Mutating an antibody Fv against a Dyella CdiI immunity protein

The target was the CdiI immunity protein domain-containing protein from Dyella.

Target sequence: MGRLDQFFGGYFHQDWSEDDSSWQAVVWRYRADGMGAEAGLVAEEIVQLINRNPDDDSLAAKLNQLGCFYWPGAKDLYRAWLFEVADALR

Starting Fv, with its heavy (H:) and light (L:) chains each numbered sequentially: VH: QVQLVQSGAEVAKPGTSVKLSCKASGYTFPNSRTQWVKQRPGQGLEWIGTIRLSDGKTGYAQKFQGKATLTADKSSKTVYMHLSSLASEDSAVYYCARNAFEGGGLRYYWGQGTSVTVSS VL: DIVMTQSHLSMSTSLGDPVSITCKASQDISNRLAWYQQKPGQSPRRLIYSASNRDIGVPDRFTGSGAGTDFTFTISSVQAEDLAVYYCQQHKQRPRTFGGGTKLEIK

Binding was never measured; every structure and outcome here came from a structure prediction model.

The first round changed H:Arg52 to His. This CDR-H2 arginine formed a salt bridge with target Asp19 while lying near the like charge of target Arg29. Predicted binding was much weaker, and the starting design remained the incumbent. The model could not place the variant confidently. Histidine, shorter and mostly neutral, probably could not replace the salt bridge.

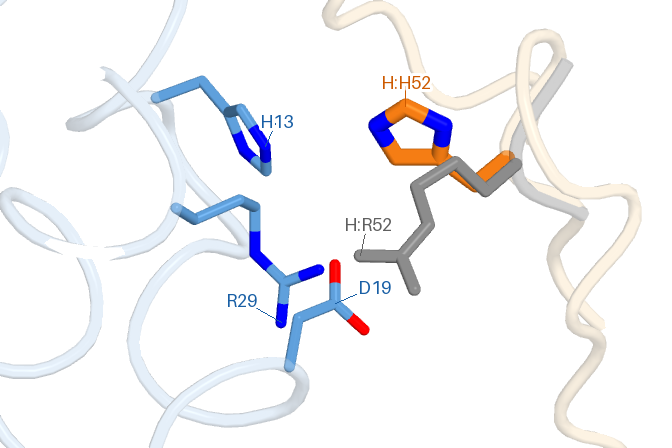
H:Arg52 to His, laid onto the earlier pose, with the old side chain gray, the new one orange, and target His13, Asp19 and Arg29 blue. The close-ups each come from a single predicted structure, whose polar contacts are dashed; the text goes by what most predictions agree on, which may be fewer bonds.

Round two changed H:Asn31 to Tyr in CDR-H1. The asparagine rested against target Tyr11, and its backbone hydrogen-bonded to target His13. The predicted effect was negative. No reliable pose emerged, perhaps because the ring was too bulky for this spot.

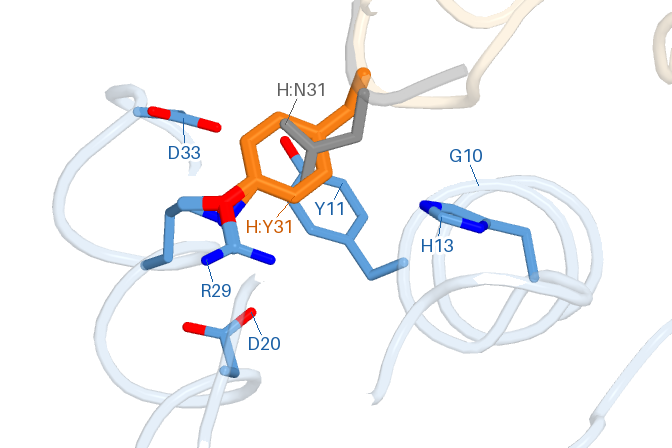
H:Asn31 to Tyr, near target Gly10, Tyr11 and His13.

Round three combined H:Tyr27 to Phe, H:Arg52 to Met and L:Arg32 to Lys. H:Tyr27 lay against target Met1, H:Arg52 paired with target Asp19, and L:Arg32 grazed target Gln14, Ser17 and Phe69. By the model, the variant was less likely to bind. Its pose was uncertain. Losing the charge at H:52 was a plausible cause, though the mutations were not separated.

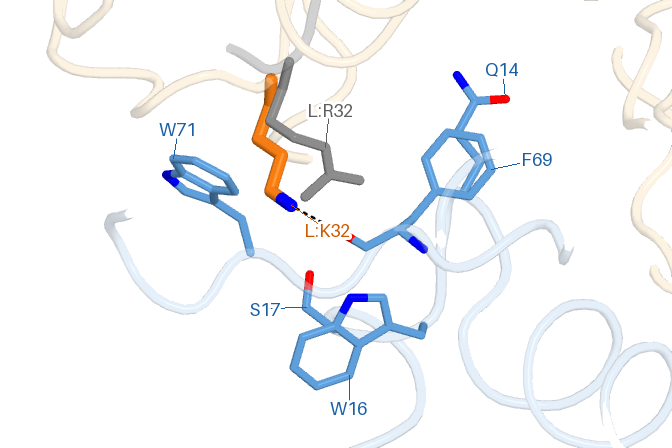
L:Arg32 to Lys, near target Gln14, Ser17 and Phe69.

Round four changed H:Asn31 to Ser, at the contact with target Tyr11 and His13. Predicted binding was reduced. There was no dependable pose to inspect, but serine may have been too small to lean on target Tyr11.

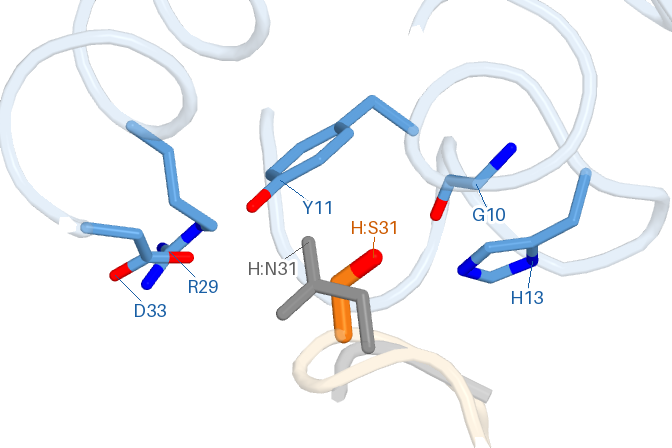
H:Asn31 to Ser, with target Gly10, Tyr11 and His13.

Round five brought together H:Asn31 to Thr, H:Arg52 to Tyr and L:Ser30 to Val. The heavy-chain residues had engaged target Tyr11, His13 and Asp19, while the serine just reached target Trp71. The predicted effect was strongly negative, and the model found no convincing arrangement. Removing H:Arg52 again accompanied a loss, though the other mutations may have contributed.

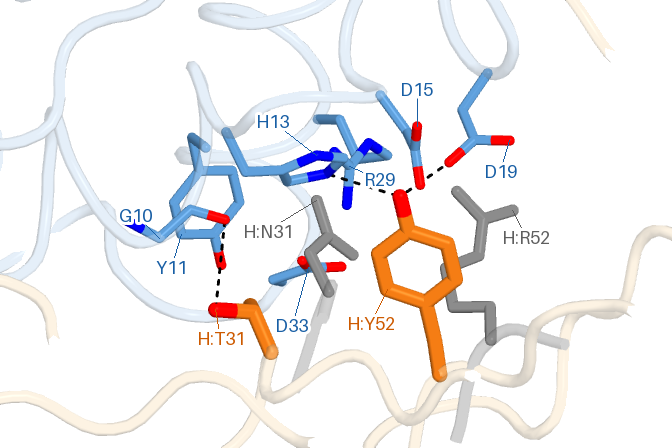
H:Asn31 to Thr and H:Arg52 to Tyr, with target Tyr11, His13, Asp19 and Arg29.

Round six changed H:Asn31 to Val, again beside target Tyr11 and His13. Predicted binding was essentially unchanged, and the incumbent stayed. Valine kept the backbone hydrogen bond and nestled against target Gly10 and Tyr11. Set beside tyrosine and serine, this suggested that a size near asparagine's mattered more than its amide.

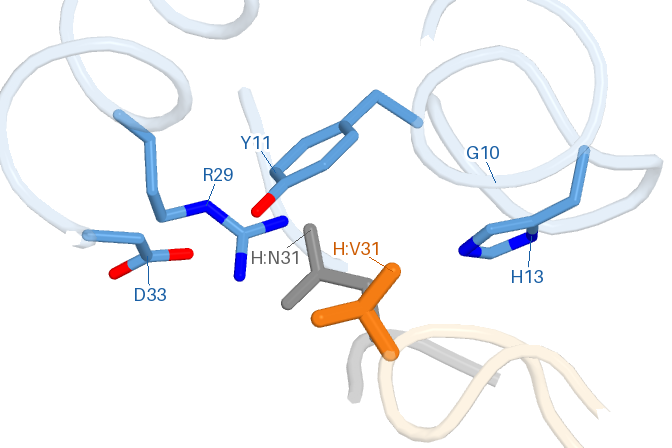
H:Asn31 to Val, beside target Gly10, Tyr11 and His13.

Round seven changed H:Arg33 to Tyr in CDR-H1, where the arginine formed a salt bridge with target Asp19. Predicted binding was much stronger, and this variant became the incumbent. Tyrosine lay against target His13, Asp15 and Asp19 and hydrogen-bonded to that last residue. H:Ser32 also met target His13, although H:Gln35 lost its hydrogen bond to target Asp15 and H:Leu106 eased off target Gly67. The ring probably supplied a close-fitting surface while preserving a polar link to the aspartate.

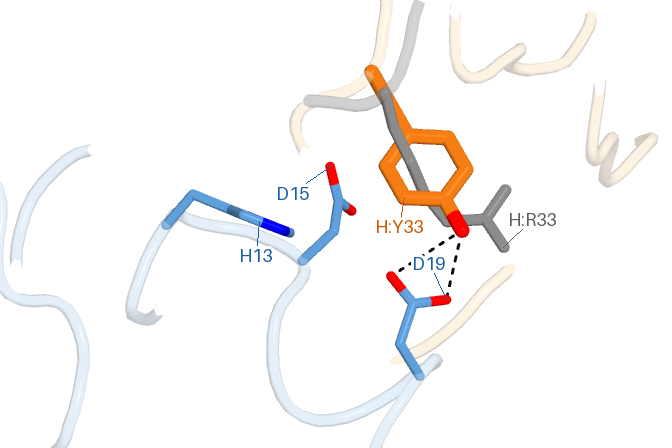
H:Arg33 to Tyr, with target His13, Asp15 and Asp19.

Round eight combined H:Asn31 to Asp, H:Phe101 to Thr and L:Arg94 to His. The asparagine's backbone bonded to target His13, the phenylalanine covered target Met1 and Asp5, and the arginine paired with target Asp15 while touching Glu18. Predicted binding was greatly reduced. H:Asp31 only brushed the target, H:Thr101 lost target Asp5, and L:His94 offered hydrogen bonds in place of the salt bridge. Thinner packing and a less positive charge against an acidic surface could both have mattered.

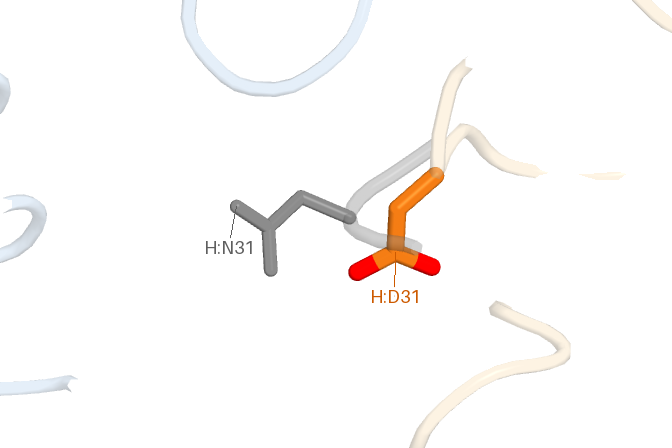
H:Asn31 to Asp, with the old binder laid onto the new pose and no target residue near enough to draw.

Round nine made the mutations H:Asn31 to Glu, H:Tyr33 to Val and H:Phe101 to Tyr. The first two sites had contacted the target's His13, Asp15 and Asp19 patch, and the third its Met1 and Asp5. The model rated this variant far less likely to bind and gave no trustworthy pose. Loss of the H:33 ring and the added negative charge were both possible causes.

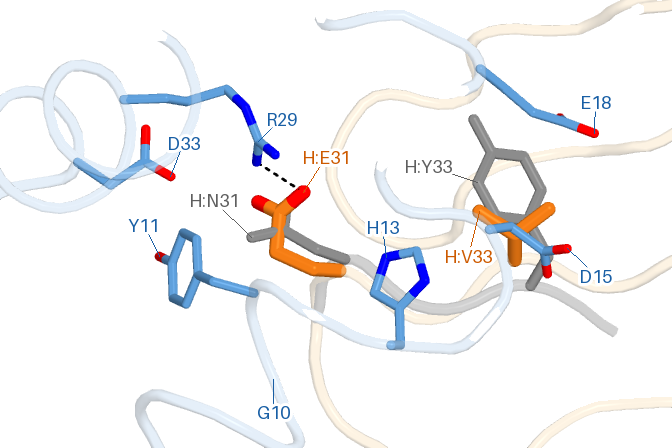
H:Asn31 to Glu and H:Tyr33 to Val, near target Tyr11, His13 and Asp15.

Round ten changed H:Leu106 to Asp, H:Tyr108 to Gly and L:Gln93 to Leu. These CDR3 residues had only glancing contacts, respectively with target Gln65 and Gly67, with Gln14, and with Glu18. Predicted binding was far weaker, and the pose was unresolved. Such light contacts did not explain the drop; altered loop shape or the added acid might have.

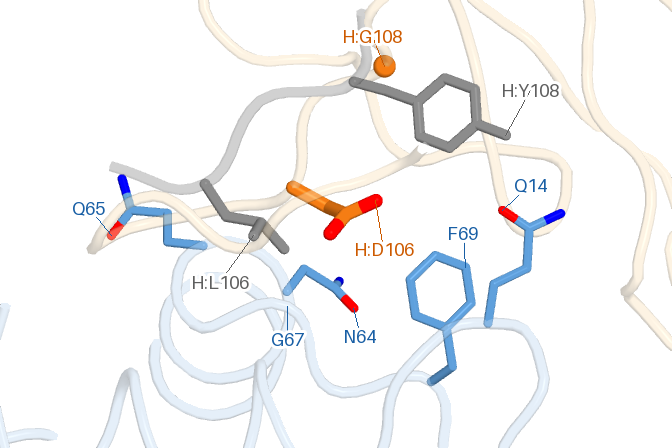
H:Leu106 to Asp and H:Tyr108 to Gly, laid onto the earlier pose near target Gln14, Gln65 and Gly67.

Round eleven combined H:Tyr27 to Gln, L:Tyr49 to Asn and L:Arg96 to Lys. H:Tyr27 touched target Met1. The framework residue L:Tyr49 met target Phe69 and hydrogen-bonded to the backbone of target Asn64, while L:Arg96 formed salt bridges with target Asp15 and Glu18. Predicted binding was greatly improved, and all three mutations joined H:Tyr33 in the incumbent. H:Gln27 still touched target Met1, L:Asn49 bonded to target Asn64 and kept Phe69, and L:Lys96 paired with target Asp15 alone. H:Asn99 gained a hydrogen bond to the backbone of target Gly9. Smaller side chains may have let the surfaces settle together, but no single mutation could be credited.

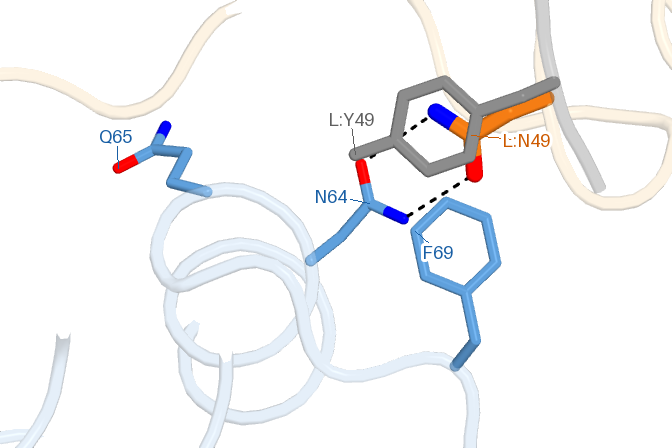
L:Tyr49 to Asn, with target Asn64, Gln65 and Phe69.

Round twelve changed H:Tyr33 to Trp, at the ring lying against target His13, Asp15 and Asp19. The predicted effect was strongly negative. Tryptophan still hydrogen-bonded to target Asp19, but both it and H:Ser32 lost their packing against target His13. The salt bridge from H:Lys57 to target Asp19 and the bond from H:Asn99 to target Gly9 also went, suggesting that the larger ring displaced its neighbors.

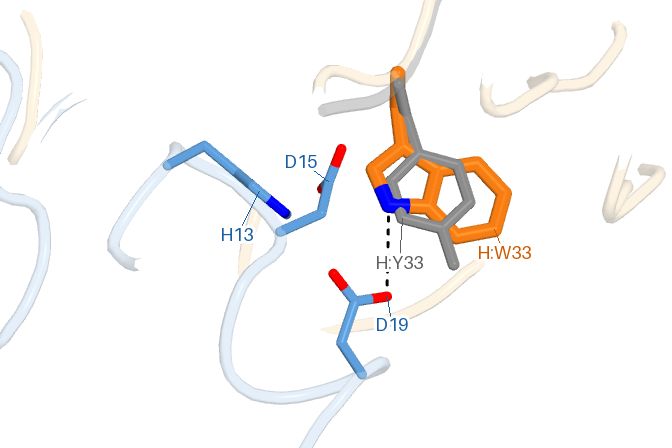
H:Tyr33 to Trp, beside target His13, Asp15 and Asp19.

Round thirteen joined H:Tyr108 to Leu with L:Arg54 to Thr and L:His91 to Gln. The tyrosine had no lasting contact, the arginine skimmed target Asn64, and the histidine sat against target Gln14 and Phe69. Predicted binding was weaker. L:Gln91 lost target Phe69, and CDR-H1 lost packing against target Tyr11 and His13. New contacts elsewhere, including hydrogen bonds to target Gln14, apparently did not compensate.

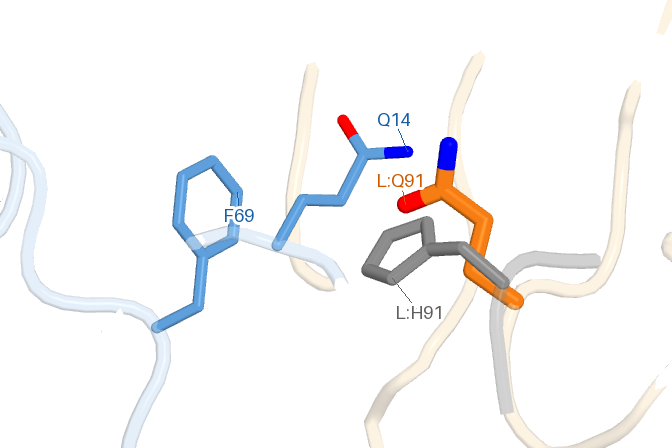
L:His91 to Gln, with target Gln14 and Phe69.

Round fourteen changed L:Arg54 to Asn in CDR-L2, where the arginine scarcely reached target Asn64. The predicted effect was about neutral, and the mutation was not kept. The new residue's backbone hydrogen-bonded to target Asn64. At the interface rim, such a bond may merely replace one to water.

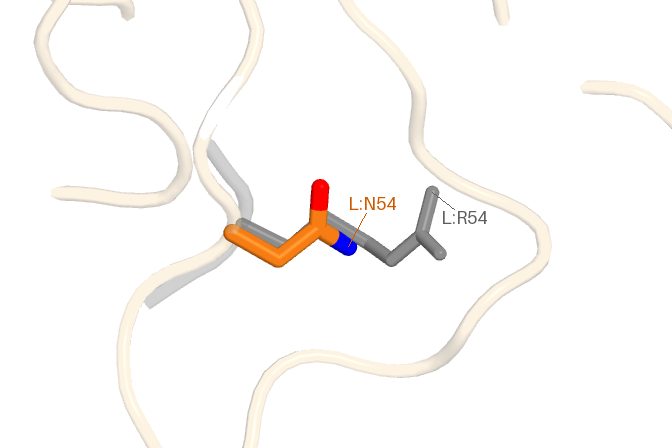
L:Arg54 to Asn, with no target residue close enough to draw.

Round fifteen changed H:Tyr33 to Arg, replacing the ring against target His13, Asp15 and Asp19 with the original residue. Predicted binding was reduced. Arginine formed salt bridges with target Glu18 and Asp19, but the ring's packing vanished, as did light-chain hydrogen bonds to target Asn64 and Phe69. Shape seemed to count for more here than charge pairing.

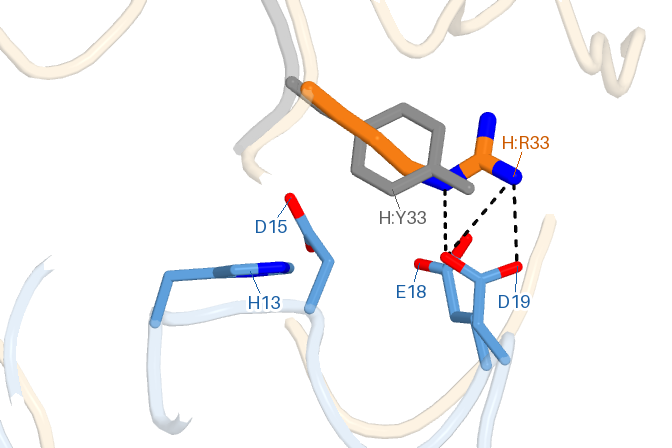
H:Tyr33 to Arg, with target His13, Asp15, Glu18 and Asp19.

Round sixteen changed H:Tyr33 to Gly at that same target patch. The variant was less likely to bind, by the model. Glycine made no persistent contact, which supported a role for the ring. The penalty was milder than tryptophan's, so a gap may have been easier to tolerate than crowding.

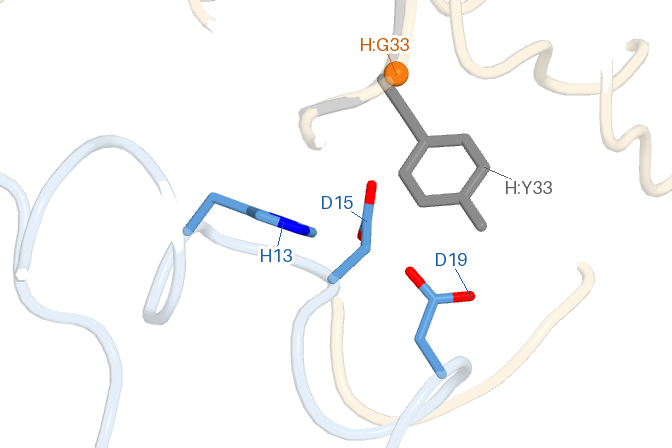
H:Tyr33 to Gly, near target His13, Asp15 and Asp19.

Round seventeen combined H:Lys57 to Glu, H:Leu106 to Gly and L:Arg32 to Leu. The lysine paired with target Asp19, the leucine rested on target Gly9 and Gly67, and the arginine bonded to the backbone of target Phe69. The predicted effect was negative. H:Glu57 and L:Leu32 held no regular contact, while H:Gly106 and H:Gly104 made backbone hydrogen bonds to target Gln65. These probably did not repay the lost side-chain interactions.

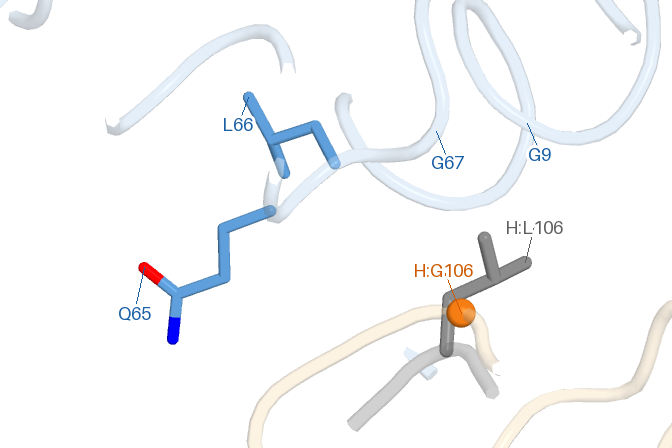
H:Leu106 to Gly, with target Gly9, Gln65, Leu66 and Gly67.

Round eighteen changed H:Phe101 to Tyr in CDR-H3, where the ring covered target Met1 and Asp5. Predicted binding was about the same, and the incumbent stayed. Tyrosine preserved that packing, although L:Arg94 lost its salt bridge to target Glu18. The hydroxyl appeared to add little.

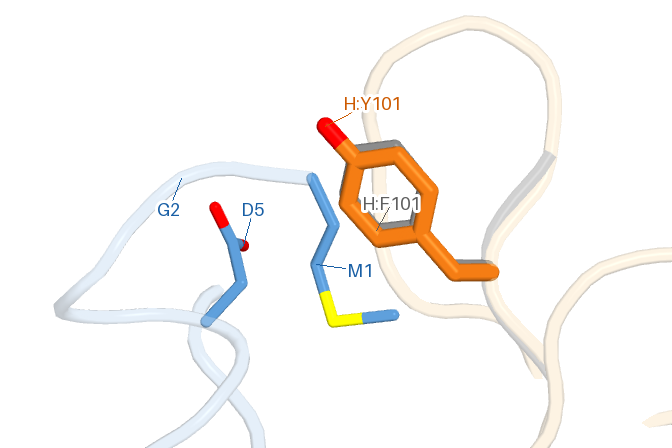
H:Phe101 to Tyr, with target Met1, Gly2 and Asp5.

The best design was the incumbent from round eleven, carrying H:Tyr27 to Gln, H:Arg33 to Tyr, L:Tyr49 to Asn and L:Arg96 to Lys. Its interface was modelled with confidence, and its predicted binding was far stronger than the starting design's.

Final sequence: VH: QVQLVQSGAEVAKPGTSVKLSCKASGQTFPNSYTQWVKQRPGQGLEWIGTIRLSDGKTGYAQKFQGKATLTADKSSKTVYMHLSSLASEDSAVYYCARNAFEGGGLRYYWGQGTSVTVSS VL: DIVMTQSHLSMSTSLGDPVSITCKASQDISNRLAWYQQKPGQSPRRLINSASNRDIGVPDRFTGSGAGTDFTFTISSVQAEDLAVYYCQQHKQRPKTFGGGTKLEIK

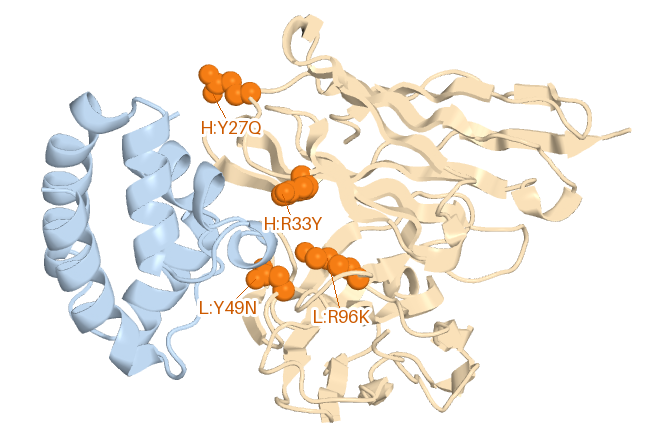
The final complex, with the target pale blue, the binder pale orange and the mutated side chains as orange spheres.

For this target, the predictions favored close packing surrounded by positive charge at the patch formed by its His13, Asp15, Glu18 and Asp19. The clearest preference was for tyrosine at H:33, which combined a ring with a hydrogen bond and outperformed arginine, glycine and especially tryptophan. Around it, H:Arg52 and H:Lys57 paired with target Asp19, L:Arg94 with target Glu18, and L:Lys96 with target Asp15, although only H:Arg52 was tested alone.

Elsewhere, the predictions favored asparagine or valine at H:31 against target Tyr11, and accepted phenylalanine or tyrosine at H:101 against target Met1 and Asp5. L:Asn49, L:His91 and L:Arg32 held the region around target Asn64 and Phe69. The smaller residues at H:27, L:49 and L:96 were supported only as a set.

The model disfavored replacing H:Arg52 and placing a much larger or smaller residue at H:31. Every variant that added an acidic residue also fared worse, though always alongside other mutations. An extra hydrogen bond or salt bridge was not enough by itself to improve predicted binding.